# Nanobody design against an Smr domain-containing protein from Brachyspira

Target, the Smr domain-containing protein (possibly one domain of it): MLNKYDFHGKSAKETKLELINILETLINNNFSNSIEIVFGRGLHSINNKPILRHVVIRVVKKYKKIGHIKKYFLRKRTLGGSIIVRLYNQ

Starting nanobody, numbered sequentially rather than by an antibody scheme: EVQLVESGGGLVQAGGFLRLSCELRGSTSNLYYVAWFRQAPGKEREFVAGMFASTNYAEFVKGRFTISRDNAKSTVYLQMSSLKPEDTAIYFCARGEYYTSRPTASDFDYWGRGTQVTVSS

A model of the two together, with the target as the first chain:
């Protein structure tokens, strides 16, 4: 049901903390479908660096390594401004 | 389908407190993004507080209001303290189809009918 999570306009620190809380909530409720995490291409960041993208990918890689995420990929339609993440069903 | 029912509004003096409740009926899951909005006469609805995994507050209410939820009762609360006359409004509970860190009324598809909060000076 709740498949999209939009972090436009949040700081890197706030995005990391909130994303972790969201992933833990989904895992604890046995959510196993795909989600989209939206952060933008970084065109609105200082020096046009994709700061939020790097933060999100780092969190997602960690959760994939420990076995909660099956796969993830940058969404081409958003020109790398979001990723699709597939969670495991427990 | 999804129905939201607010309660707990009323008349209170400045400096007082109220607890608003929102029962979400027809939901089969605890995975929903819920928010409180308010609307004063002649004004647009404005975001007050929202919650999914954590809480988010509009700048003007941070520190005075607390959003919380009881998943067993499918109920969301807004605990309001240090109320001011400018808090007078109809308060609405809303549910969205996606999480957003910058919620506006247009991001929400399901609304309750609202509950009146009146703060007298």
């Amino acid at each position: 049901m709740l498949n999209k999570y939009d972090f436009h306009g949040k700081s890197a620190k706030e995005t990391k903390l909130e994303l972790i809380n969201i992933l833990e909530t989904l895992i604890n409720n046995n959510f196993s479908n795909s989600i989209e995490i939206v952060f933008g291409r970084g065109l609105h960041s200082i020096n046009n660096k994709p700061i939020l993208r790097h933060v999100v990918i780092r969190v997602v890689k960690k959760y994939k390594k420990i076995g909660h995420i099956k796969k993830y990929f940058l969404r081409k339609r958003t020109l790398g401004g979001s990723i699709i993440v597939r969670l495991y069903n427990q | 389908e999804v129905q939201l029912v607010e309660s707990g509004g009323g008349l209170v003096q400045a400096g007082g407190f109220l607890r608003l409740s929102c029962e979400l009926r027809g939901s089969t899951s605890n995975l929903y993004y819920v928010a409180w909005f308010r609307q004063a006469p002649g004004k647009e609805r404005e975001f007050v507080a929202g919650m999914f995994a954590s809480t988010n507050y509009a700048e003007f209410v941070k520190g005075r209001f607390t959003i919380s939820r009881d998943n067993a009762k499918s109920t969301v609360y807004l605990q309001m303290s240090s109320l001011k006359p400018e808090d007078t409004a109809i308060y609405f509970c809303a549910r969205g189809e996606y999480y957003t860190s910058r919620p506006t009324a247009s991001d929400f598809d399901y609304w309750g009918r609202g509950t009146q909060v009146t703060v007298s000076s």

All structures and outcomes here are model predictions, not experimental results.

Round 1. Adding A53V+N56H to the binder should make binding much weaker, by prediction. Both positions lie in CDR2, where A53 rests against N21 and I22 on a target helix and N56 grazes target K10. The variant cannot be placed reliably on the target, so there are no new contacts to compare. The starting design remains the incumbent.

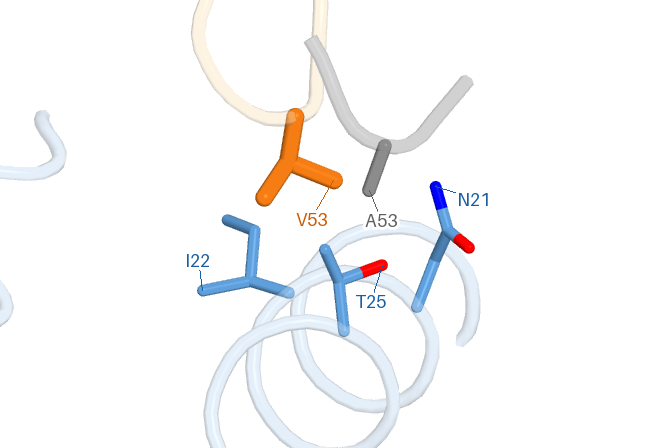
Close-up of A53V near target N21, I22 and T25, with the old side chain gray, the new one orange and the target's residues blue. Each close-up shows one of several predicted models, with close polar atoms joined by dashes; a bond that most other predictions lack is treated as absent in the text.

Round 2. Consider A53V alone, which is predicted to worsen binding. Valine keeps alanine's contacts with target N21 and I22 and reaches T25, but binder Y99 loses its contact with I22. The extra bulk may shift the neighboring loop. The mutation is dropped.

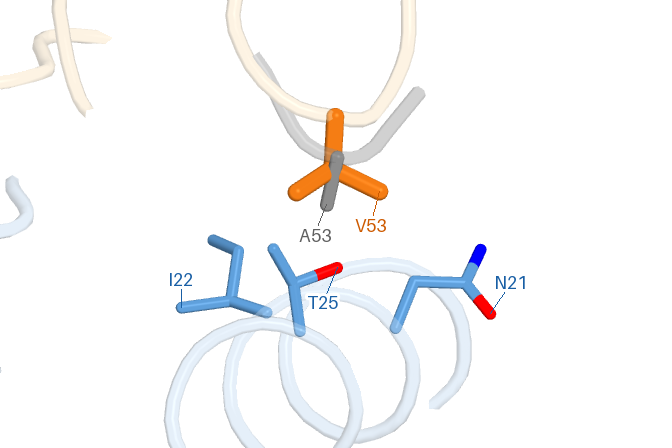
Close-up of A53V with target N21, I22 and T25.

Round 3. With A53V+E97N in place, the target is predicted to be engaged better than by the incumbent. V53 sits as in round 2, so the comparison credits E97N in CDR3. Glutamate only skims target M1, L2 and N3. Asparagine nestles against M1 and L2 and hydrogen-bonds to their backbone, while its own backbone pairs with N3. A short amide that both donates and accepts hydrogen bonds plausibly suits this exposed main chain. Binder Y98 also gains a hydrogen bond to target D6, though binder S101 loses its backbone pairing there. Both mutations are kept.

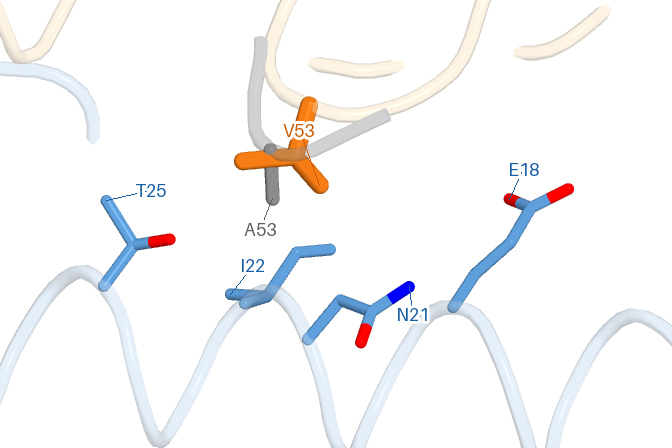
Close-up of A53V with target E18, N21, I22 and T25.

Round 4. Adding T100L+S101T should make predicted binding much weaker. In the incumbent's CDR3, T100 brushes target D6, and S101 brushes D6, H8 and K10. The variant has no dependable binding pose. Such faint contacts do not explain the result, and both mutations are discarded.

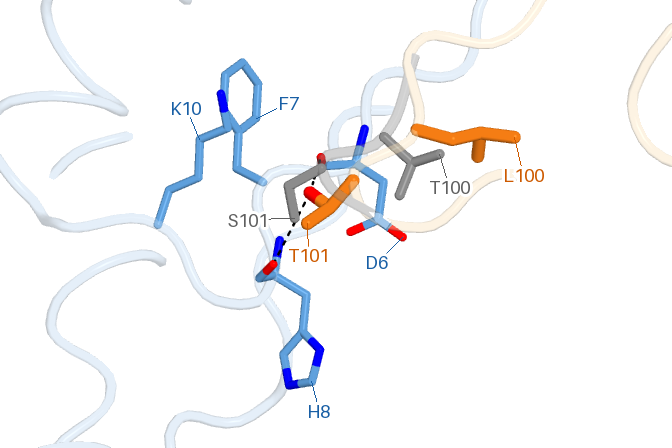
Close-up of T100L+S101T with target D6, F7, H8 and K10.

Round 5. Consider Y32M+S101L, which greatly worsens predicted binding. Leucine reaches farther than serine and settles against target F7 and K10, while methionine gives up the light touch of CDR1's Y32 on target L2. Binder N97 also loses its hydrogen bond to target M1. Added contact in one place does not ensure a better interface, and the incumbent stays.

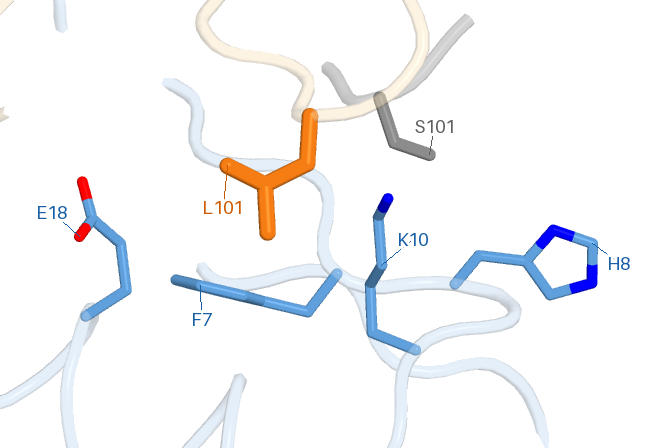
Close-up of S101L with target F7, H8, K10 and E18.

Round 6. With N97R+Y99F in place, the modelled engagement is far poorer than the incumbent's, and no reliable pose emerges. Binder Y99 pairs its backbone with target K4 and D6, like an added strand, leans on Y5 and hydrogen-bonds to E18. Phenylalanine lacks the hydroxyl for that last bond, and arginine replaces N97's compact amide with a long, charged chain. Either could be responsible, and neither is kept.

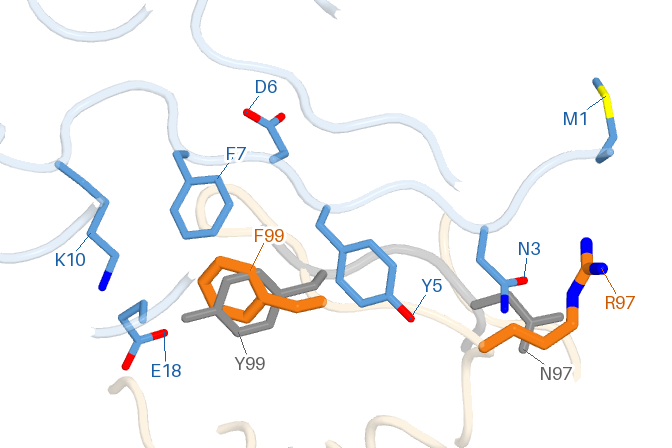
Close-up of N97R+Y99F with target M1, N3, Y5, D6, F7, K10 and E18.

Round 7. Adding V53K+T100N is expected to make binding much weaker. The model finds no convincing placement. Lysine may fit badly where V53 meets target N21, I22 and T25, but the simultaneous change to T100, beside target D6, prevents assigning blame. The incumbent stands.

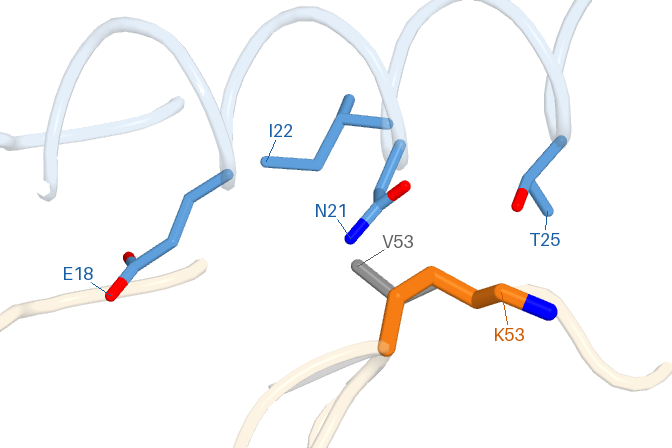
Close-up of V53K with target E18, N21, I22 and T25.

Round 8. Consider F52L+S54L, which sharply worsens predicted binding and leaves the pose uncertain. The ring of binder F52 spans target L2, Y5, I22 and T25, a largely nonpolar patch that leucine may fill less well. The other leucine puts a greasy group where S54 meets charged target E18. Both are dropped.

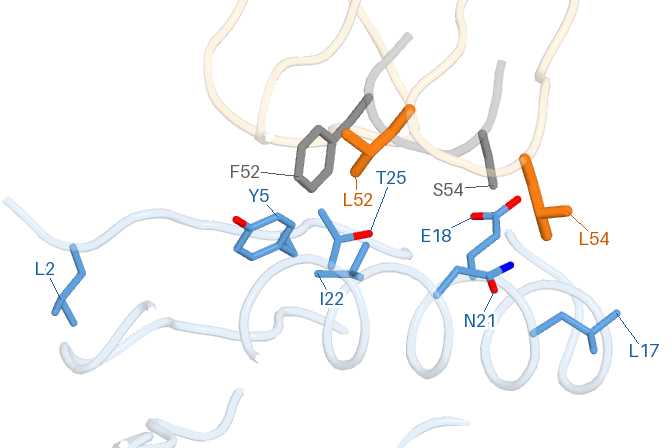
Close-up of F52L+S54L with target L2, Y5, L17, E18, N21, I22 and T25.

Round 9. With Y33L+Y98H in place, the target is predicted to be engaged far worse than by the incumbent. In CDR1, leucine only grazes target L2, against which Y33 rests. In CDR3, histidine retains Y98's contact with target K4 but loses both the packing and the hydrogen bond with D6. The smaller side chains seem to lack the reach, and neither is adopted.

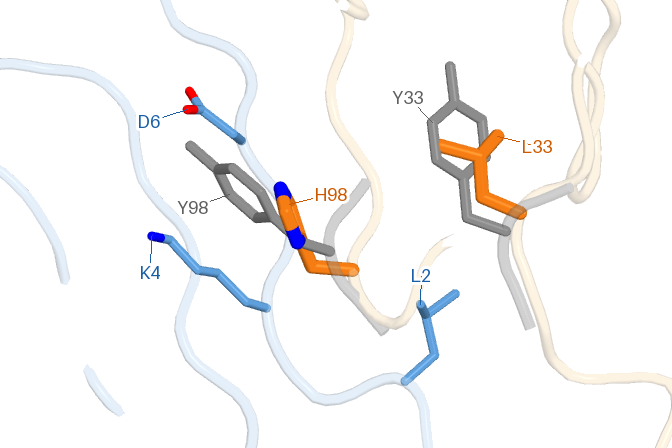
Close-up of Y33L+Y98H with target L2, K4 and D6.

Round 10. Adding L31V+S101L should make little difference to predicted binding. In CDR1, valine preserves L31's contacts with target L26, N29 and F31, and trades a backbone hydrogen bond with L2 for packing. Binder L101 now lies against target G9 and K10. Its tolerance here casts suspicion on Y32M in round 5, without proving the case. The incumbent is retained.

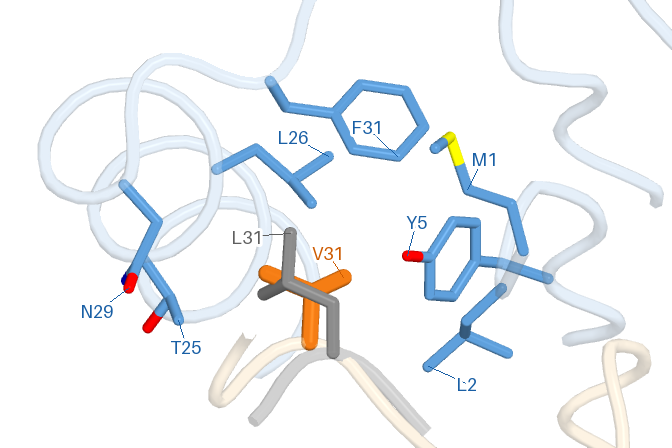
Close-up of L31V with target M1, L2, Y5, T25, L26, N29 and F31.

Round 11. Consider N56H, which improves predicted binding. The incumbent's N56 has no lasting target contact, whereas histidine hydrogen-bonds to target K10, probably helped by its longer reach. Binder Y99 also regains contact with target F7, while binder Y33 eases off L2. This mutation was part of the unfavorable pair in round 1, so its value apparently depends on the surrounding sequence. It is carried forward.

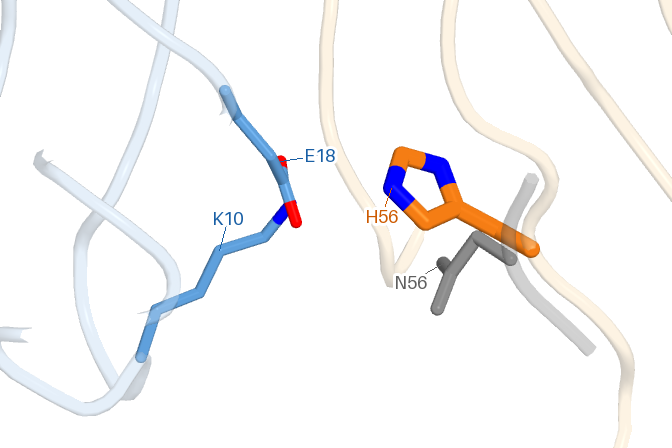
Close-up of N56H with target K10 and E18.

Round 12. With N30V+T100N in place, computed engagement falls far below the incumbent's. Before and after, binder position 30 in CDR1 only skims target N29, and position 100 only skims D6. Elsewhere, H56 loses its bond to target K10 and S54 its contact with E18. The local contacts offer no explanation, so an indirect effect on loop shape is possible. Both are dropped.

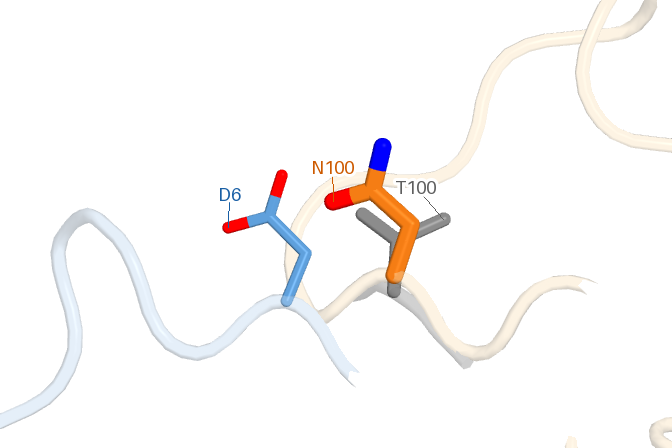
Close-up of T100N with target D6.

Round 13. Adding S54D+R102N should make predicted binding tighter. Aspartate keeps serine's contact with target E18 and adds a hydrogen bond to N21, whose amide is a natural partner for a carboxylate. Binder H56 switches its bond from target K10 to E18, perhaps easing the closeness of the two acids. Position 102 in CDR3 makes no steady contact with either side chain. The visible gains are in CDR2, but the mutations are not tested apart. Both join the incumbent.

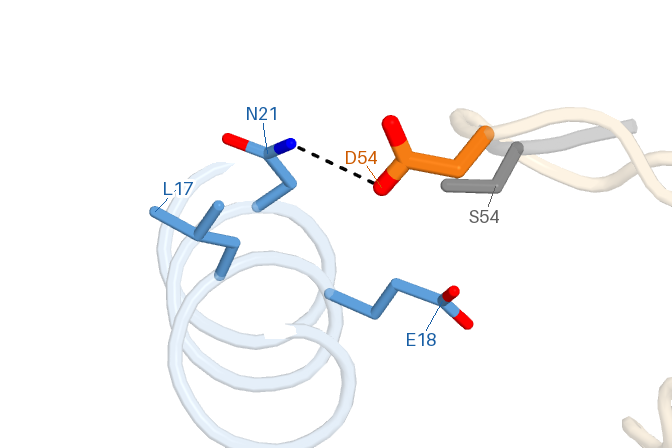
Close-up of S54D with target L17, E18 and N21.

Round 14. Consider L31F+Y32F, which is predicted to worsen binding greatly and yields no trustworthy pose. A ring may be too bulky where binder L31 meets target L26 and N29, although the hydroxyl removed from Y32, near target L2, could also matter. Neither is kept.

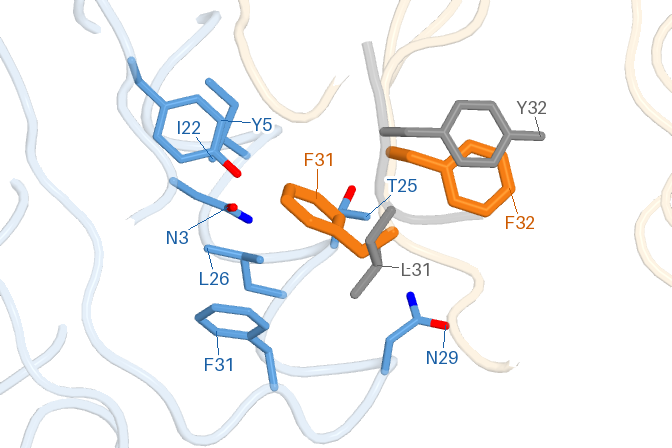
Close-up of L31F+Y32F with target N3, Y5, I22, T25, L26, N29 and F31.

Round 15. With N97D in place, the target is predicted to be engaged far worse than by the incumbent. Aspartate has nearly asparagine's shape, but its side chain cannot donate a hydrogen bond. The bonds to the backbone of target M1 and L2 vanish, leaving only glancing contact, and binder H56 and Y98 lose their bonds to E18 and D6. This single change suggests that the amide itself matters. N97 stays.

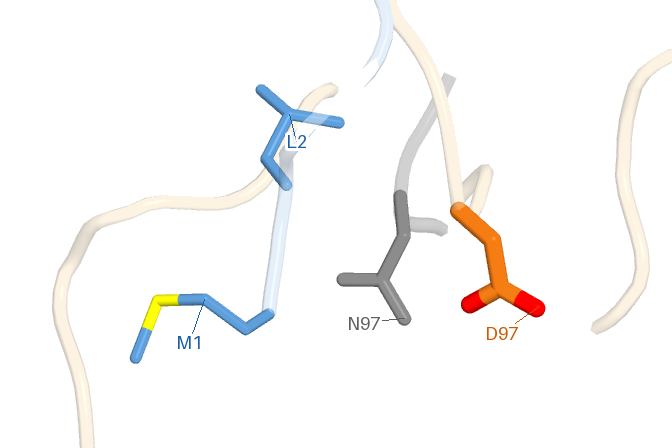
Close-up of N97D with target M1 and L2.

Round 16. Adding N97E+N102E should make binding much weaker in the model, which finds no settled pose. Restoring the original glutamate removes the amide that bonds to target M1 and L2, consistent with rounds 3 and 15. The new charge at binder position 102, which had no steady contact, may also contribute. Both are discarded.

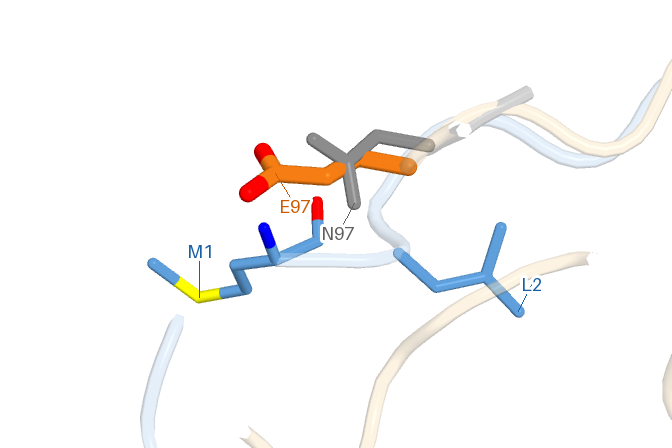
Close-up of N97E, laid onto the earlier design's pose, with target M1 and L2.

Round 17. Consider Y33I+Y98H, which greatly worsens predicted binding. Isoleucine gives up Y33's remaining light contact with target L2, and binder F52 loses L2 and T25. As in round 9, H98 touches target K4 but misses D6. The repeated loss argues for tyrosine at 98, though position 33 changes both times. The incumbent holds.

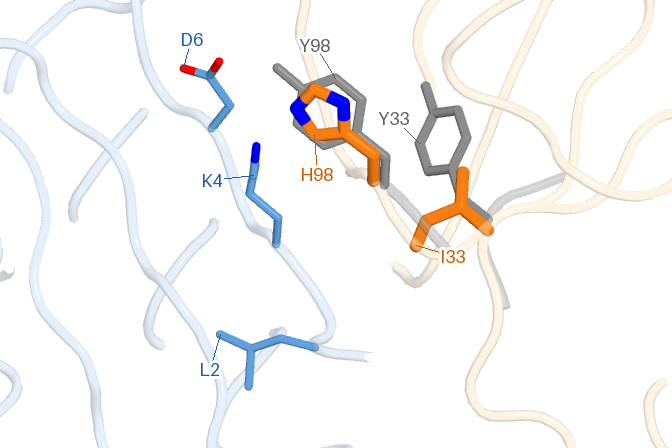
Close-up of Y33I+Y98H with target L2, K4 and D6.

Round 18. With T100A in place, predicted engagement is far worse than the incumbent's, and the pose becomes unreliable. Binder T100 hardly touches target D6, so direct contact does not account for this. Leucine and asparagine here also appeared only in unfavorable variants. Threonine may help shape CDR3 beside the strand-pairing Y99, and it is retained.

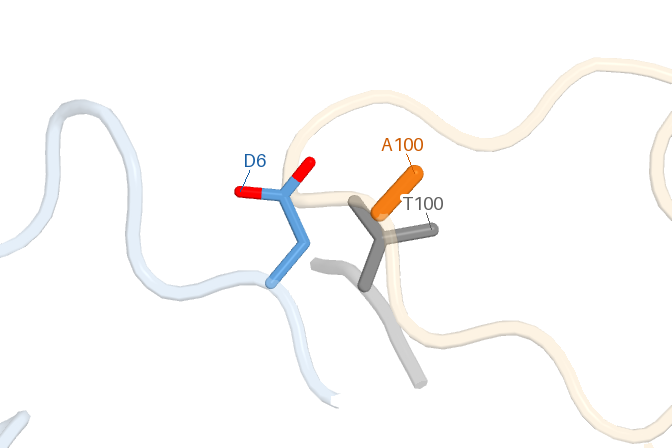
Close-up of T100A, laid onto the earlier design's pose, with target D6.

Round 19. Adding D54Y+G96R is expected to make binding much weaker, again without a credible pose. Tyrosine replaces the small acid that bonds to target N21, and arginine adds bulk at a CDR3 glycine close to target L2. Either could crowd the interface, and neither is kept.

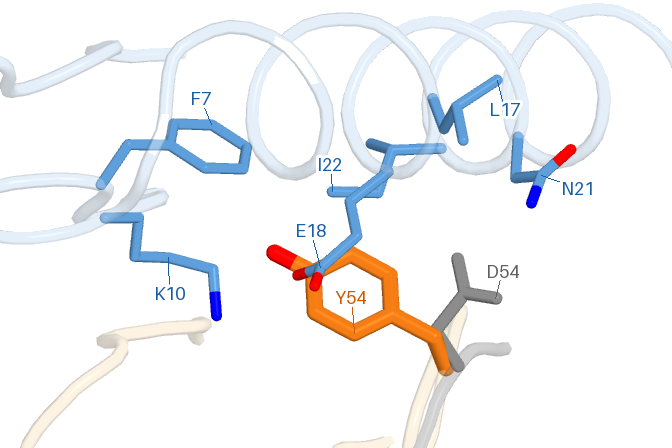
Close-up of D54Y, laid onto the earlier design's pose, with target F7, K10, L17, E18, N21 and I22.

The best design is the incumbent from round 13, carrying A53V+S54D+N56H+E97N+R102N. It is predicted to bind far better than the starting nanobody, with a confidently modelled interface.

Final sequence: EVQLVESGGGLVQAGGFLRLSCELRGSTSNLYYVAWFRQAPGKEREFVAGMFVDTHYAEFVKGRFTISRDNAKSTVYLQMSSLKPEDTAIYFCARGNYYTSNPTASDFDYWGRGTQVTVSS

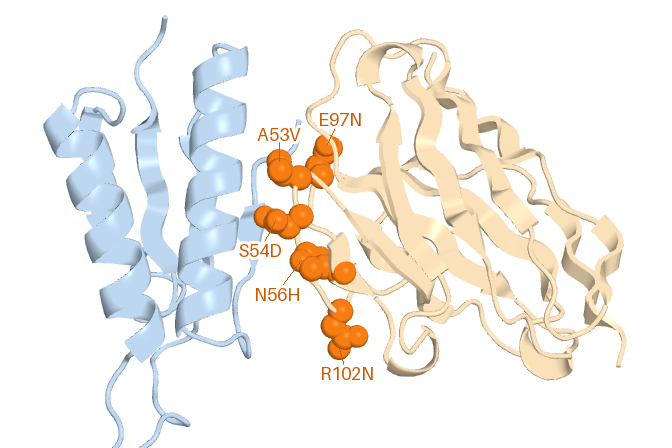
The whole final complex, with the target pale blue, the binder pale orange and the side chains that differ from the start as orange spheres.

The predictions favor a binder that grips the target's N-terminal strand and the adjacent helix together. Along the strand, CDR3 supplies an amide at 97 for the backbone of target M1 and L2, and a tyrosine at 98 for K4 and D6. A tyrosine at 99 pairs backbones with the strand and reaches across to target E18 and I22.

On the helix side, the favored binder has an aromatic F52 over target L2, Y5, I22 and T25, a small nonpolar residue at 53, and a modest aliphatic residue at 31 against L26 and N29. Polar D54 and H56 serve target N21 and E18.

The clearest things to avoid are an acid at binder position 97 and the loss of T100, despite its scant contact. On the weaker evidence of paired mutations, the predictions also discourage large side chains at 31, 53, 54 and 96, and replacement of the aromatic residues at 32, 33, 52, 98 and 99.